How an antibody Fv meets a Pseudomonas TUDOR domain: variants and their predicted effects

Target, the hypervirulence associated protein TUDOR domain-containing protein from Pseudomonas (possibly one domain of it): MSTKYKVGDTVRWNSEAGVIHGTVTKVHLHDVEFMGRQRHCSKDEPQYEVKSAKTGHLAMHREDALHKE
Starting antibody Fv, heavy chain then light chain: VH: QVQLQESGPGLVKPSETLSLTCTVSGGSMGLVFLSWIRQPPGKGLEWIGYIYNLVSTEYNPSLKSRVTISVDTAKNQFSLNLNSVTAADTAVYYCARFELNVNLITGQYSASSVWGQGTPVTVSS VL: DIVMTQSPLSLPVTPGEPASMSCRSSQSLLDDDDIQALDWYLQKPGQSPQLLIYLGSYRYSGVSDRFSGSGSGTNFTLKISRVEAEDVGVYYCMQIFSSHDTFGPGTKVDIK

Predicted complex (target, then binder):
């Protein structure tokens, strides 16, 4: 029942600029609108809001796109 | 008030390891970038690397094979080791602490940028 | 690798007049939220660098409103509305878009 990541975790993910470091700010277990787009989320397929440490940029990623640090 | 102070030897022999320490006072070491930057005489700034949030390291690709940045939270210190030095590593070495905050409700940014005063290092026989 | 260039490399200025300098990146520094991942630093003679502008256009705390940053994508400008003697030094841009930070070569500002 637990998710792989929780709020406050330090994570990294890849972007066109390379590796981005940041933190998990929200965990979504139900469908949600993020930046004008519907995102499918469930307990089996959670998505995570993350915040870039360098720019404060907010993004949403599936579990398999994140790596715990 | 956050303050940073570099310490370490000013003279290092070629082929040896340069070891510097930066003491952080008045501020946290978590959720910030703790960086090393150097400046050869008469030249510009060169980013060496950082450690983010005590765990995540990134290094300048041209130096990556020789550089390690580490943290000692009990002493409020982070350190630079640069292996196998040559005359090209002669520079003033700076430590720095960078923090960006954003208020997720208002969208307002604030930043903190604090540098040590720099410590000159000469690589010479 | 992101390559940073600055022009001019040397900028003679007259107190009381405006000054302007450019920074250019080999790829866009614009992320998904229209945030410009570029900072500006001033290194006065004999001092450590100090932050002036972050994220393209945000003035650091305590920095005079005579300084402004602008730009988009790959081309960035730092302006000083009225130069003062204390503005002498070397101005560096730094990209923070990638995981590896990169400084530009600097623009040296001197009084004519």
């Amino acid at each position: 029942m637990s998710t792989k990541y929780k709020v406050g975790d330090t994570v990294r993910w890849n972007s066109e600029a390379g590796v981005i470091h940041g933190t998990v700010t929200k965990v979504h277990l139900h469908d949600v609108e993020f930046m004008g787009r519907q995102r499918h989320c469930s307990k089996d397929e959670p998505q995570y809001e993350v915040k870039s440490a360098k720019t404060g940029h907010l993004a949403m990623h599936r579990e398999d796109a994140l790596h715990k640090e | 008030q956050v303050q940073l102070q570099e310490s370490g030897p000013g003279l290092v022999k070629p082929s040896e390891t340069l070891s510097l320490t930066c003491t952080v006072s008045g501020g946290s070491m978590g959720l910030v970038f703790l960086s090393w930057i150097r400046q050869p005489p008469g030249k510009g700034l060169e980013w060496i690397g950082y450690i983010y949030n005590l765990v995540s390291t990134e290094y300048n690709p041209s130096l990556k094979s020789r550089v390690t940045i580490s943290v000692d939270t009990a002493k409020n210190q982070f350190s630079l080791n640069l292996n196998s030095v040559t005359a090209a590593d002669t520079a003033v070495y700076y430590c720095a602490r960078f923090e960006l905050n954003v208020n997720l409700i208002t969208g307002q940014y604030s930043a903190s940028s604090v540098w040590g005063q720099g410590t000159p290092v000469t690589v010479s026989s | 690798d992101i390559v940073m260039t600055q022009s001019p490399l040397s900028l003679p200025v007259t107190p009381g007049e405006p000054a302007s300098m450019s920074c250019r990146s080999s790829q866009s520094l614009l992320d998904d939220d229209d945030i410009q991942a570029l900072d500006w630093y001033l290194q006065k003679p004999g001092q450590s660098p100090q932050l002036l502008i972050y994220l393209g256009s945000y003035r650091y705390s305590g920095v005079s409103d005579r300084f402004s940053g602008s730009g988009s994508g790959t081309n960035f400008t730092l302006k000083i509305s009225r130069v003062e003697a204390e503005d002498v030094g070397v101005y560096y841009c730094m990209q923070i878009f990638s995981s590896h930070d990169t400084f530009g070569p600097g623009t040296k500002v001197d009084i004519k």

Numbering runs sequentially along each chain as shown, so it won't match the usual antibody schemes. The structures and the binding effects here were all computed, not measured, and any of them could be mistaken.

The antibody sat on target strand residues T10, V19 to T23, T25, K51 and G56 to L58, and on loop residues A17, G18, M35, A53 to T55 and E69. K54 was the busiest point. Heavy-chain F33 and Y50 lay against it, as did light-chain I96, while light-chain D101 formed a salt bridge with it and the backbone of light-chain S98 hydrogen-bonded to it. Heavy-chain Y52, S56 and E58 covered target H21, heavy-chain V55 rested on target E69, and heavy-chain L100 and light-chain L55 both touched target T55. Light-chain D32 and D33 lay against target H57. Each variant below is compared with the baseline, meaning the best design up to that point.

The first variant carried heavy-chain L100W and light-chain I35L. It was predicted to be damaging, so the baseline stayed as it was. L100, in CDR-H3, had packed on target T55, and W100 leaned on K54 instead. Heavy-chain Y109 also lost its hydrogen bond to the backbone of T55, although heavy-chain N101 gained one to K51. Position 35 in CDR-L1 made only slight contact with T55 either way. The much larger tryptophan may have disturbed the fit around T55, but the pairing leaves the blame unassigned.

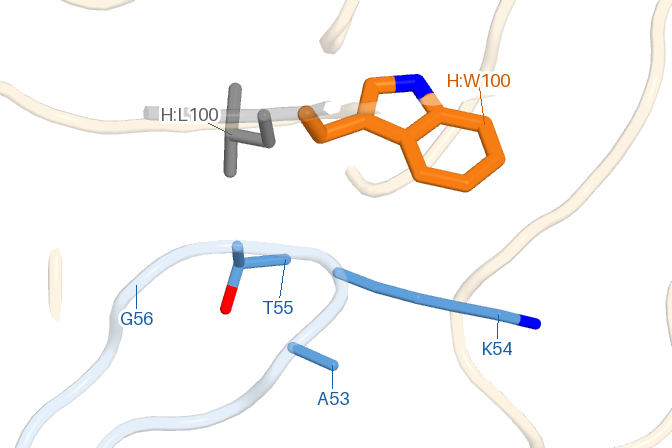
Heavy-chain L100W near target A53, K54, T55 and G56, with the old side chain in gray, the new one in orange and the target residues in blue. Each close-up shows one of several predicted models, with close polar atoms joined by dashes; the discussion ignores those that don't recur across predictions.

Next came heavy-chain F33P with heavy-chain E58L. This variant was much less likely to bind, by the model, and was dropped. In the baseline, F33 of CDR-H1 packed on target A53 and K54, while E58 of CDR-H2 hydrogen-bonded to H21. The model could not place the altered antibody with any certainty, so there are no new contacts to compare. One replacement removed an aromatic ring and the other a negative charge, and either loss could plausibly have contributed.

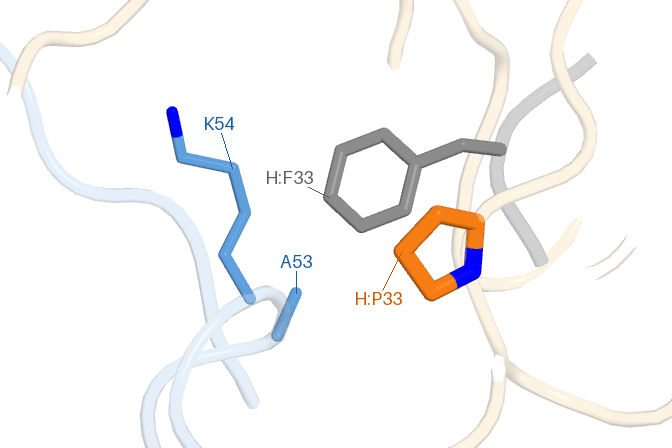
Heavy-chain F33P beside target A53 and K54.

Heavy-chain L100P was then paired with light-chain S99A. The pair was expected to hurt binding, and the baseline was kept. P100 touched target A53 where L100 had touched T55. In CDR-L3, A99 still packed on target V19, just as S99 had. Heavy-chain Y50 even gained a hydrogen bond to H21, while light-chain D33 lost its packing on H57. Proline is smaller and more rigid than leucine, which may be why the T55 contact went, though the pair was never split.

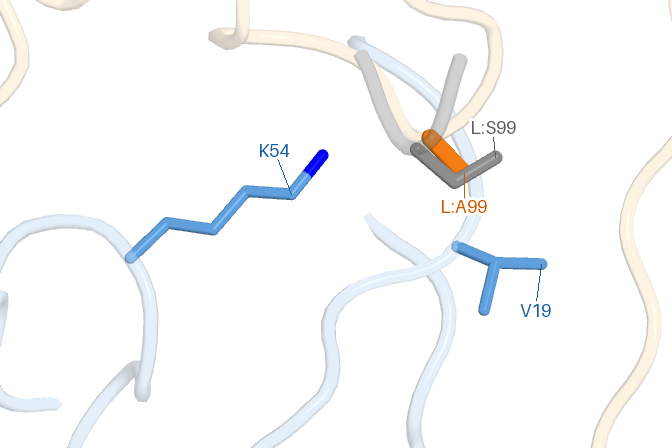
Light-chain S99A near target V19 and K54.

Light-chain S98R and D101G, both in CDR-L3, were tried together. By the model, this variant was far less likely to bind, and it was not carried forward. S98 had used its backbone to hydrogen-bond to target K54, and D101 had supplied the salt bridge to the same lysine. No trustworthy placement came out for the replacements. Glycine has no charge to offer K54, and arginine adds a positive one close by, so a charge mismatch is a reasonable inference for the pair.

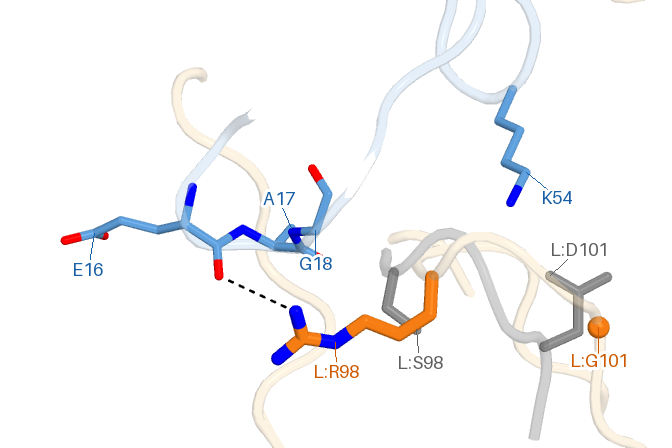
Light-chain S98R and D101G with target E16, A17, G18 and K54.

Another variant joined heavy-chain F33W to light-chain S98D. It was predicted to be severely damaging, and the baseline did not change. F33 had packed on target A53 and K54, and S98 had its backbone hydrogen bond to K54. Once again the model gave no dependable arrangement. Tryptophan keeps the aromatic character but is bulkier than phenylalanine, so size may matter at position 33. At position 98, aspartate would bring a negative charge towards K54, so charge attraction alone evidently didn't rescue the pair.

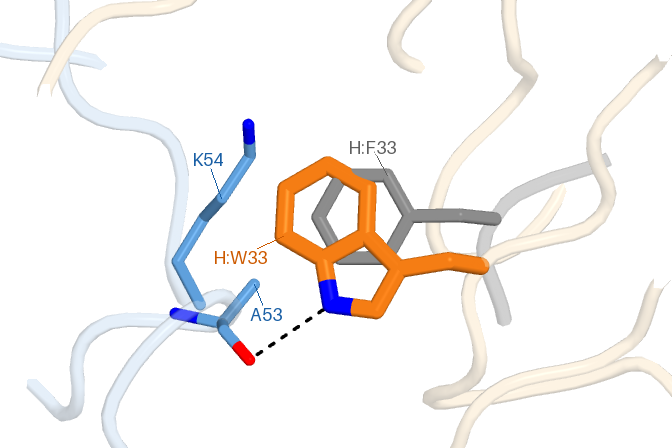
Heavy-chain F33W beside target A53 and K54.

Two CDR-H3 replacements followed, heavy-chain F98W and Y109K. Together they were predicted to be advantageous, and both became part of the baseline. F98 had made no lasting contact with the target, whereas W98 packed on K54. Y109 had hydrogen-bonded to the backbone of T55, and K109 only grazed T55 and G56. The likeliest inference is that the broad aromatic surface of W98 against K54 outweighed the lost hydrogen bond, but neither replacement was tested alone.

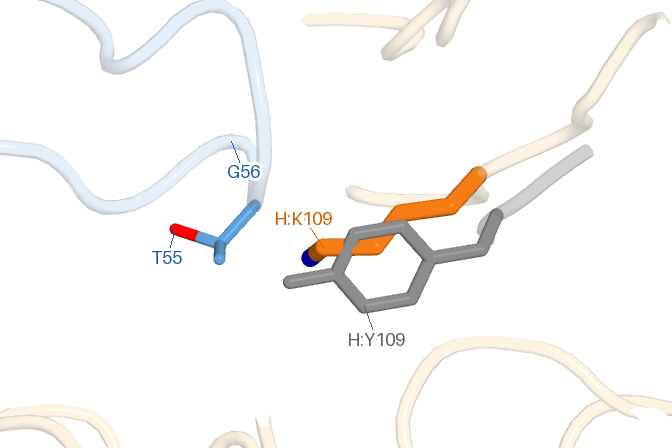
Heavy-chain Y109K near target T55 and G56.

On that new baseline, heavy-chain Y52D was combined with heavy-chain L104Y. The model rated this variant much less likely to bind, so neither replacement was kept. Y52, in CDR-H2, had packed on target T10, H21 and A53, and L104, in CDR-H3, on T25. Neither new side chain could be placed with confidence. Aspartate is small, charged and not aromatic, so it probably couldn't cover the surface that Y52 had covered. What L104Y did by itself is unknown.

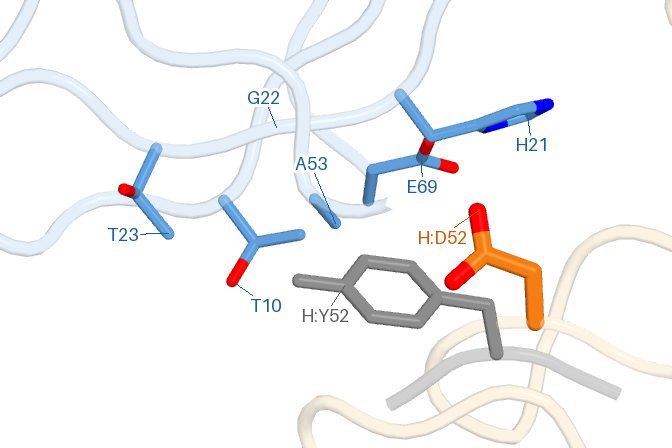
Heavy-chain Y52D with target T10, H21, G22, T23, A53 and E69.

Heavy-chain S112D and light-chain D31V made up the next variant. It was predicted to be tolerated, with essentially no change, and the baseline stayed put. Position 112 had no steady contact with the target before or after. In CDR-L1, D31 had hydrogen-bonded to target T55 and packed on H57, and V31 kept only the packing. Light-chain D33 also lost its contacts with H57 and L58. The contacts don't explain why those losses came at no predicted cost.

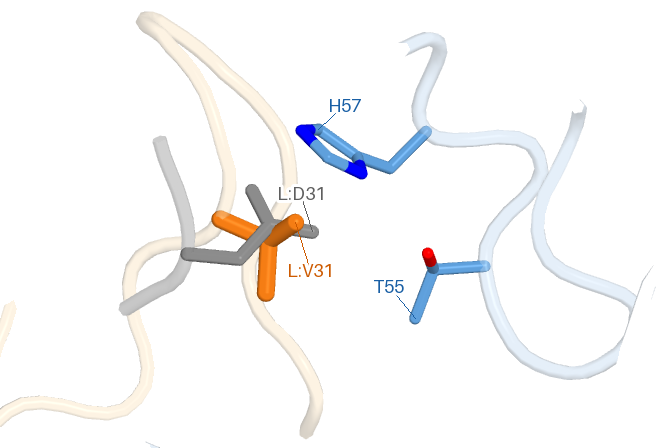
Light-chain D31V near target T55 and H57.

Heavy-chain Y52F and V55R, both in CDR-H2, were tested as a pair. They were expected to help, and both were carried forward. F52 packed on target T10, H21 and A53 exactly as Y52 had, so dropping the hydroxyl cost no contact there. V55 had merely packed on E69, while R55 packed on it and also hydrogen-bonded to its backbone. A positive side chain next to a negative residue is a sensible charge match, which may account for some of the gain. Heavy-chain W98 also picked up a hydrogen bond to the backbone of K54.

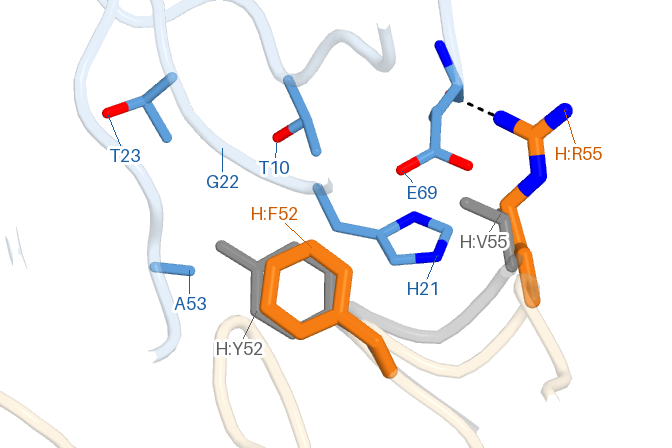
Heavy-chain Y52F and V55R with target T10, H21, G22, T23, A53 and E69.

Light-chain L30R and F97Y came next. This variant was predicted to be neutral, and the baseline was retained. Position 30, in CDR-L1, had no steady contact with the target either way. In CDR-L3, Y97 kept the packing of F97 on target A17 and added a hydrogen bond to E16, as the extra hydroxyl makes possible. Elsewhere, heavy-chain W98 lost its packing on K54 and light-chain D33 lost its contacts with H57, which may have offset the gain.

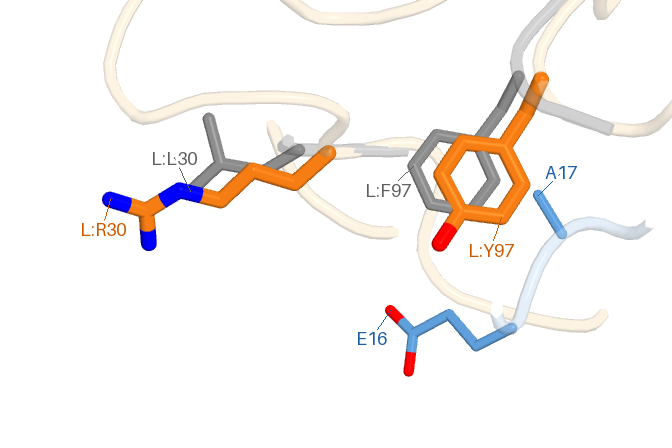
Light-chain F97Y and L30R near target E16 and A17.

Light-chain I35H and L55Y were then introduced together. By the model, the variant was less likely to bind, and it was set aside. In the current baseline, I35 packed on target T55, G56 and H57, and H35 held no steady contact at all. In CDR-L2, Y55 still packed on T55, as L55 had. Swapping a nonpolar side chain for a polar one probably suited position 35 poorly. Heavy-chain K109 did gain a hydrogen bond to the backbone of T55, without improving the overall prediction.

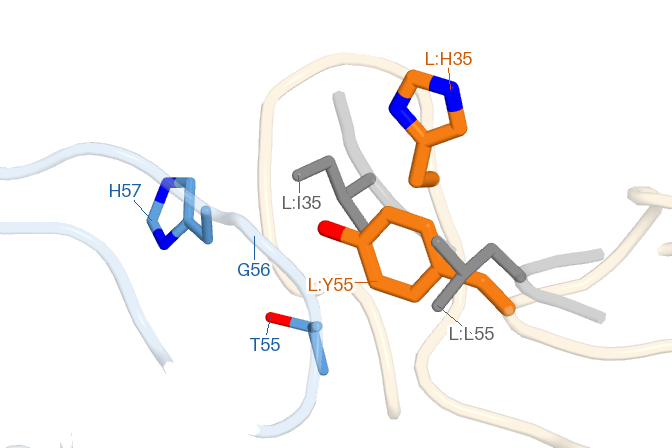
Light-chain I35H and L55Y with target T55, G56 and H57.

Heavy-chain F33G with light-chain I96V was another double replacement. It was predicted to be highly damaging, and the baseline held. G33 lost the packing of F33 on target A53 and K54, as expected for a residue with no side chain to speak of. In CDR-L3, V96 still packed on K54 but lost the backbone hydrogen bond to K54 and the packing on T55 that I96 had. The missing ring at position 33 is a likely contributor, though I96V can't be cleared.

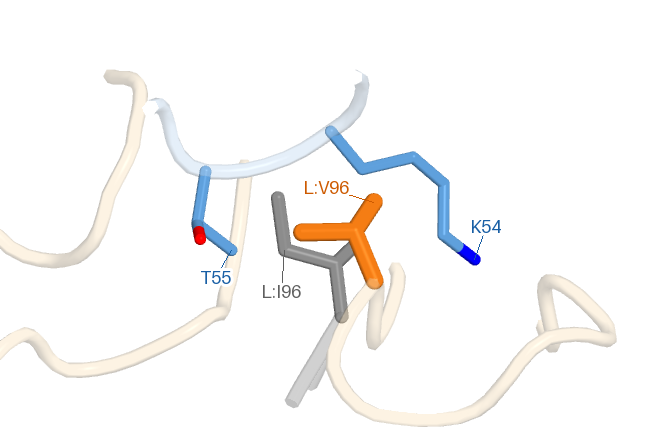
Light-chain I96V near target K54 and T55.

Light-chain S99A came back, this time alongside light-chain D101P. The model put this variant far below the baseline in likelihood of binding, and it was rejected. S99 had shared a backbone-to-backbone hydrogen bond with target A17 and packed on V19, while D101 had its salt bridge with K54. No reliable position was found for either replacement. Proline carries no charge, so losing the attraction to K54 is a plausible part of the cost.

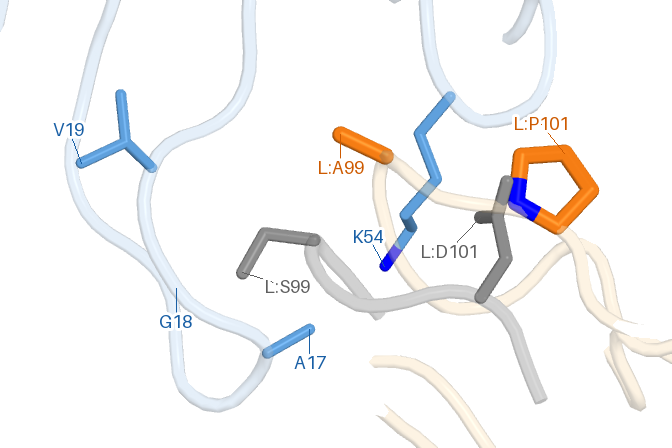
Light-chain S99A and D101P with target A17, G18, V19 and K54.

In the next variant, light-chain D33N was joined by light-chain L55K. The pair was expected to hurt, and the baseline remained. N33 kept the packing on target H57 and the hydrogen bond to the backbone of L58, but lost the hydrogen bond to H57 and the packing on M35. K55 still packed on T55. Lysine puts a positive charge where leucine had been nonpolar, near target K54, and that may have been unwelcome. The two effects can't be separated.

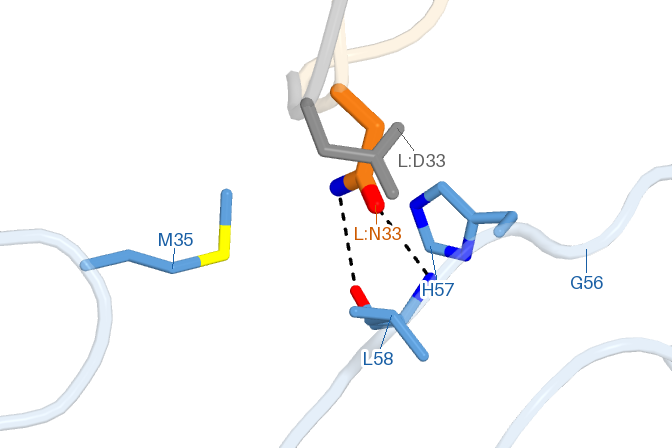
Light-chain D33N with target M35, G56, H57 and L58.

Light-chain D32Q and A37H, both in CDR-L1, were examined together. They were predicted to be damaging and were left out of the baseline. D32 had only brushed target M35, H57 and L58, and Q32 touched M35 alone, just as lightly. H37 gained both packing on T55 and a hydrogen bond to it, where A37 had scarcely reached that residue. The visible contacts don't explain the drop, and they show that a new hydrogen bond needn't bring a predicted gain.

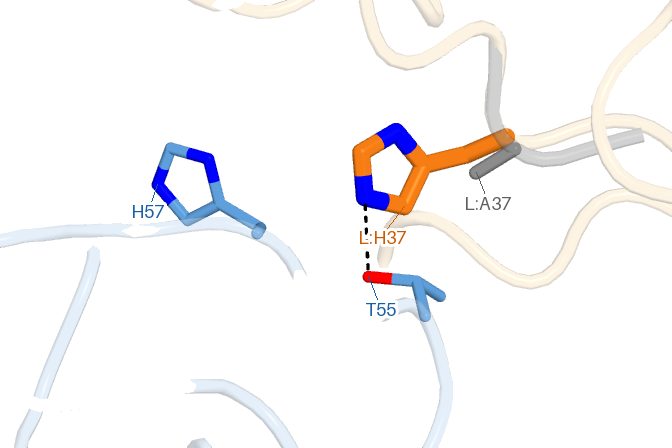
Light-chain A37H near target T55 and H57.

Heavy-chain L31S was paired with light-chain L55R. This variant was much less likely to bind, by the model, and the baseline went unchanged. S31, in CDR-H1, kept a faint contact with target T10 but lost the one with T23. R55 still packed on T55 and added a hydrogen bond to the backbone of K54. Even so, heavy-chain E58 lost its hydrogen bond to H21, and heavy-chain W98 lost its packing on K54. A positive side chain near K54 may again have been a poor match.

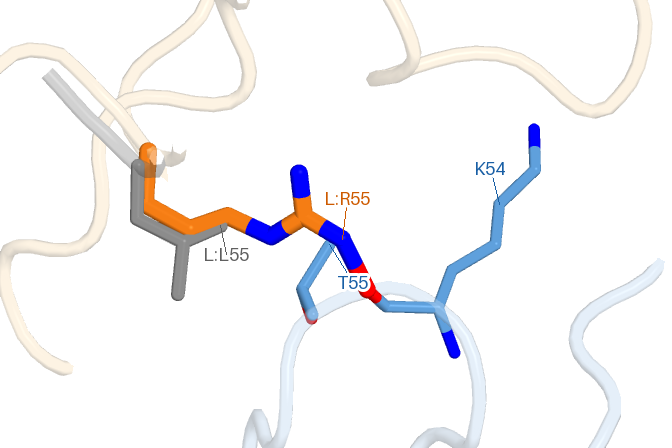
Light-chain L55R with target K54 and T55.

That was the last variant, so the best design overall was the baseline carrying heavy-chain Y52F, V55R, F98W and Y109K. It was predicted to be far better than the starting antibody, with moderate confidence in the modelled interface.

Final antibody Fv, heavy chain then light chain: VH: QVQLQESGPGLVKPSETLSLTCTVSGGSMGLVFLSWIRQPPGKGLEWIGYIFNLRSTEYNPSLKSRVTISVDTAKNQFSLNLNSVTAADTAVYYCARWELNVNLITGQKSASSVWGQGTPVTVSS VL: DIVMTQSPLSLPVTPGEPASMSCRSSQSLLDDDDIQALDWYLQKPGQSPQLLIYLGSYRYSGVSDRFSGSGSGTNFTLKISRVEAEDVGVYYCMQIFSSHDTFGPGTKVDIK

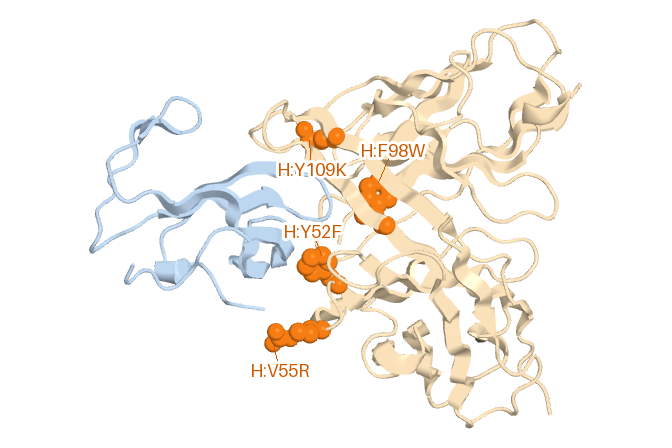
The whole final complex, with the target in pale blue, the antibody in pale orange and the side chains that differ from the start as orange spheres.

As for what this target wants, the predictions favor surrounding K54 with aromatic surface and one well-placed negative charge. Heavy-chain F33 looked the least replaceable: proline, tryptophan and glycine all came out far worse, though always with a partner replacement. Tryptophan at heavy-chain 98 is favored, with the caveat that it arrived together with Y109K. Light-chain D101 should stay acidic, since both uncharged replacements sat in strongly damaging pairs. Light-chain S98 is best left small and uncharged, as arginine and aspartate both fared badly in company.

Around H21 and E69, the predictions favor an aromatic residue at heavy-chain 52, where phenylalanine served and aspartate did not, and arginine at heavy-chain 55. Keeping E58 is the cautious choice. Near T55 to H57, nonpolar side chains are favored at heavy-chain 100 and at light-chain 35 and 55. Even so, changing leucine to tryptophan or proline at 100, or isoleucine to leucine at 35, fell in damaging pairs, so being nonpolar isn't enough and shape probably counts. Light-chain 31 and 97 appeared more forgiving. The things to avoid are added positive charge beside K54, loss of the ring at heavy-chain 33, and counting a new hydrogen bond as a gain before checking what the rest of the interface gave up.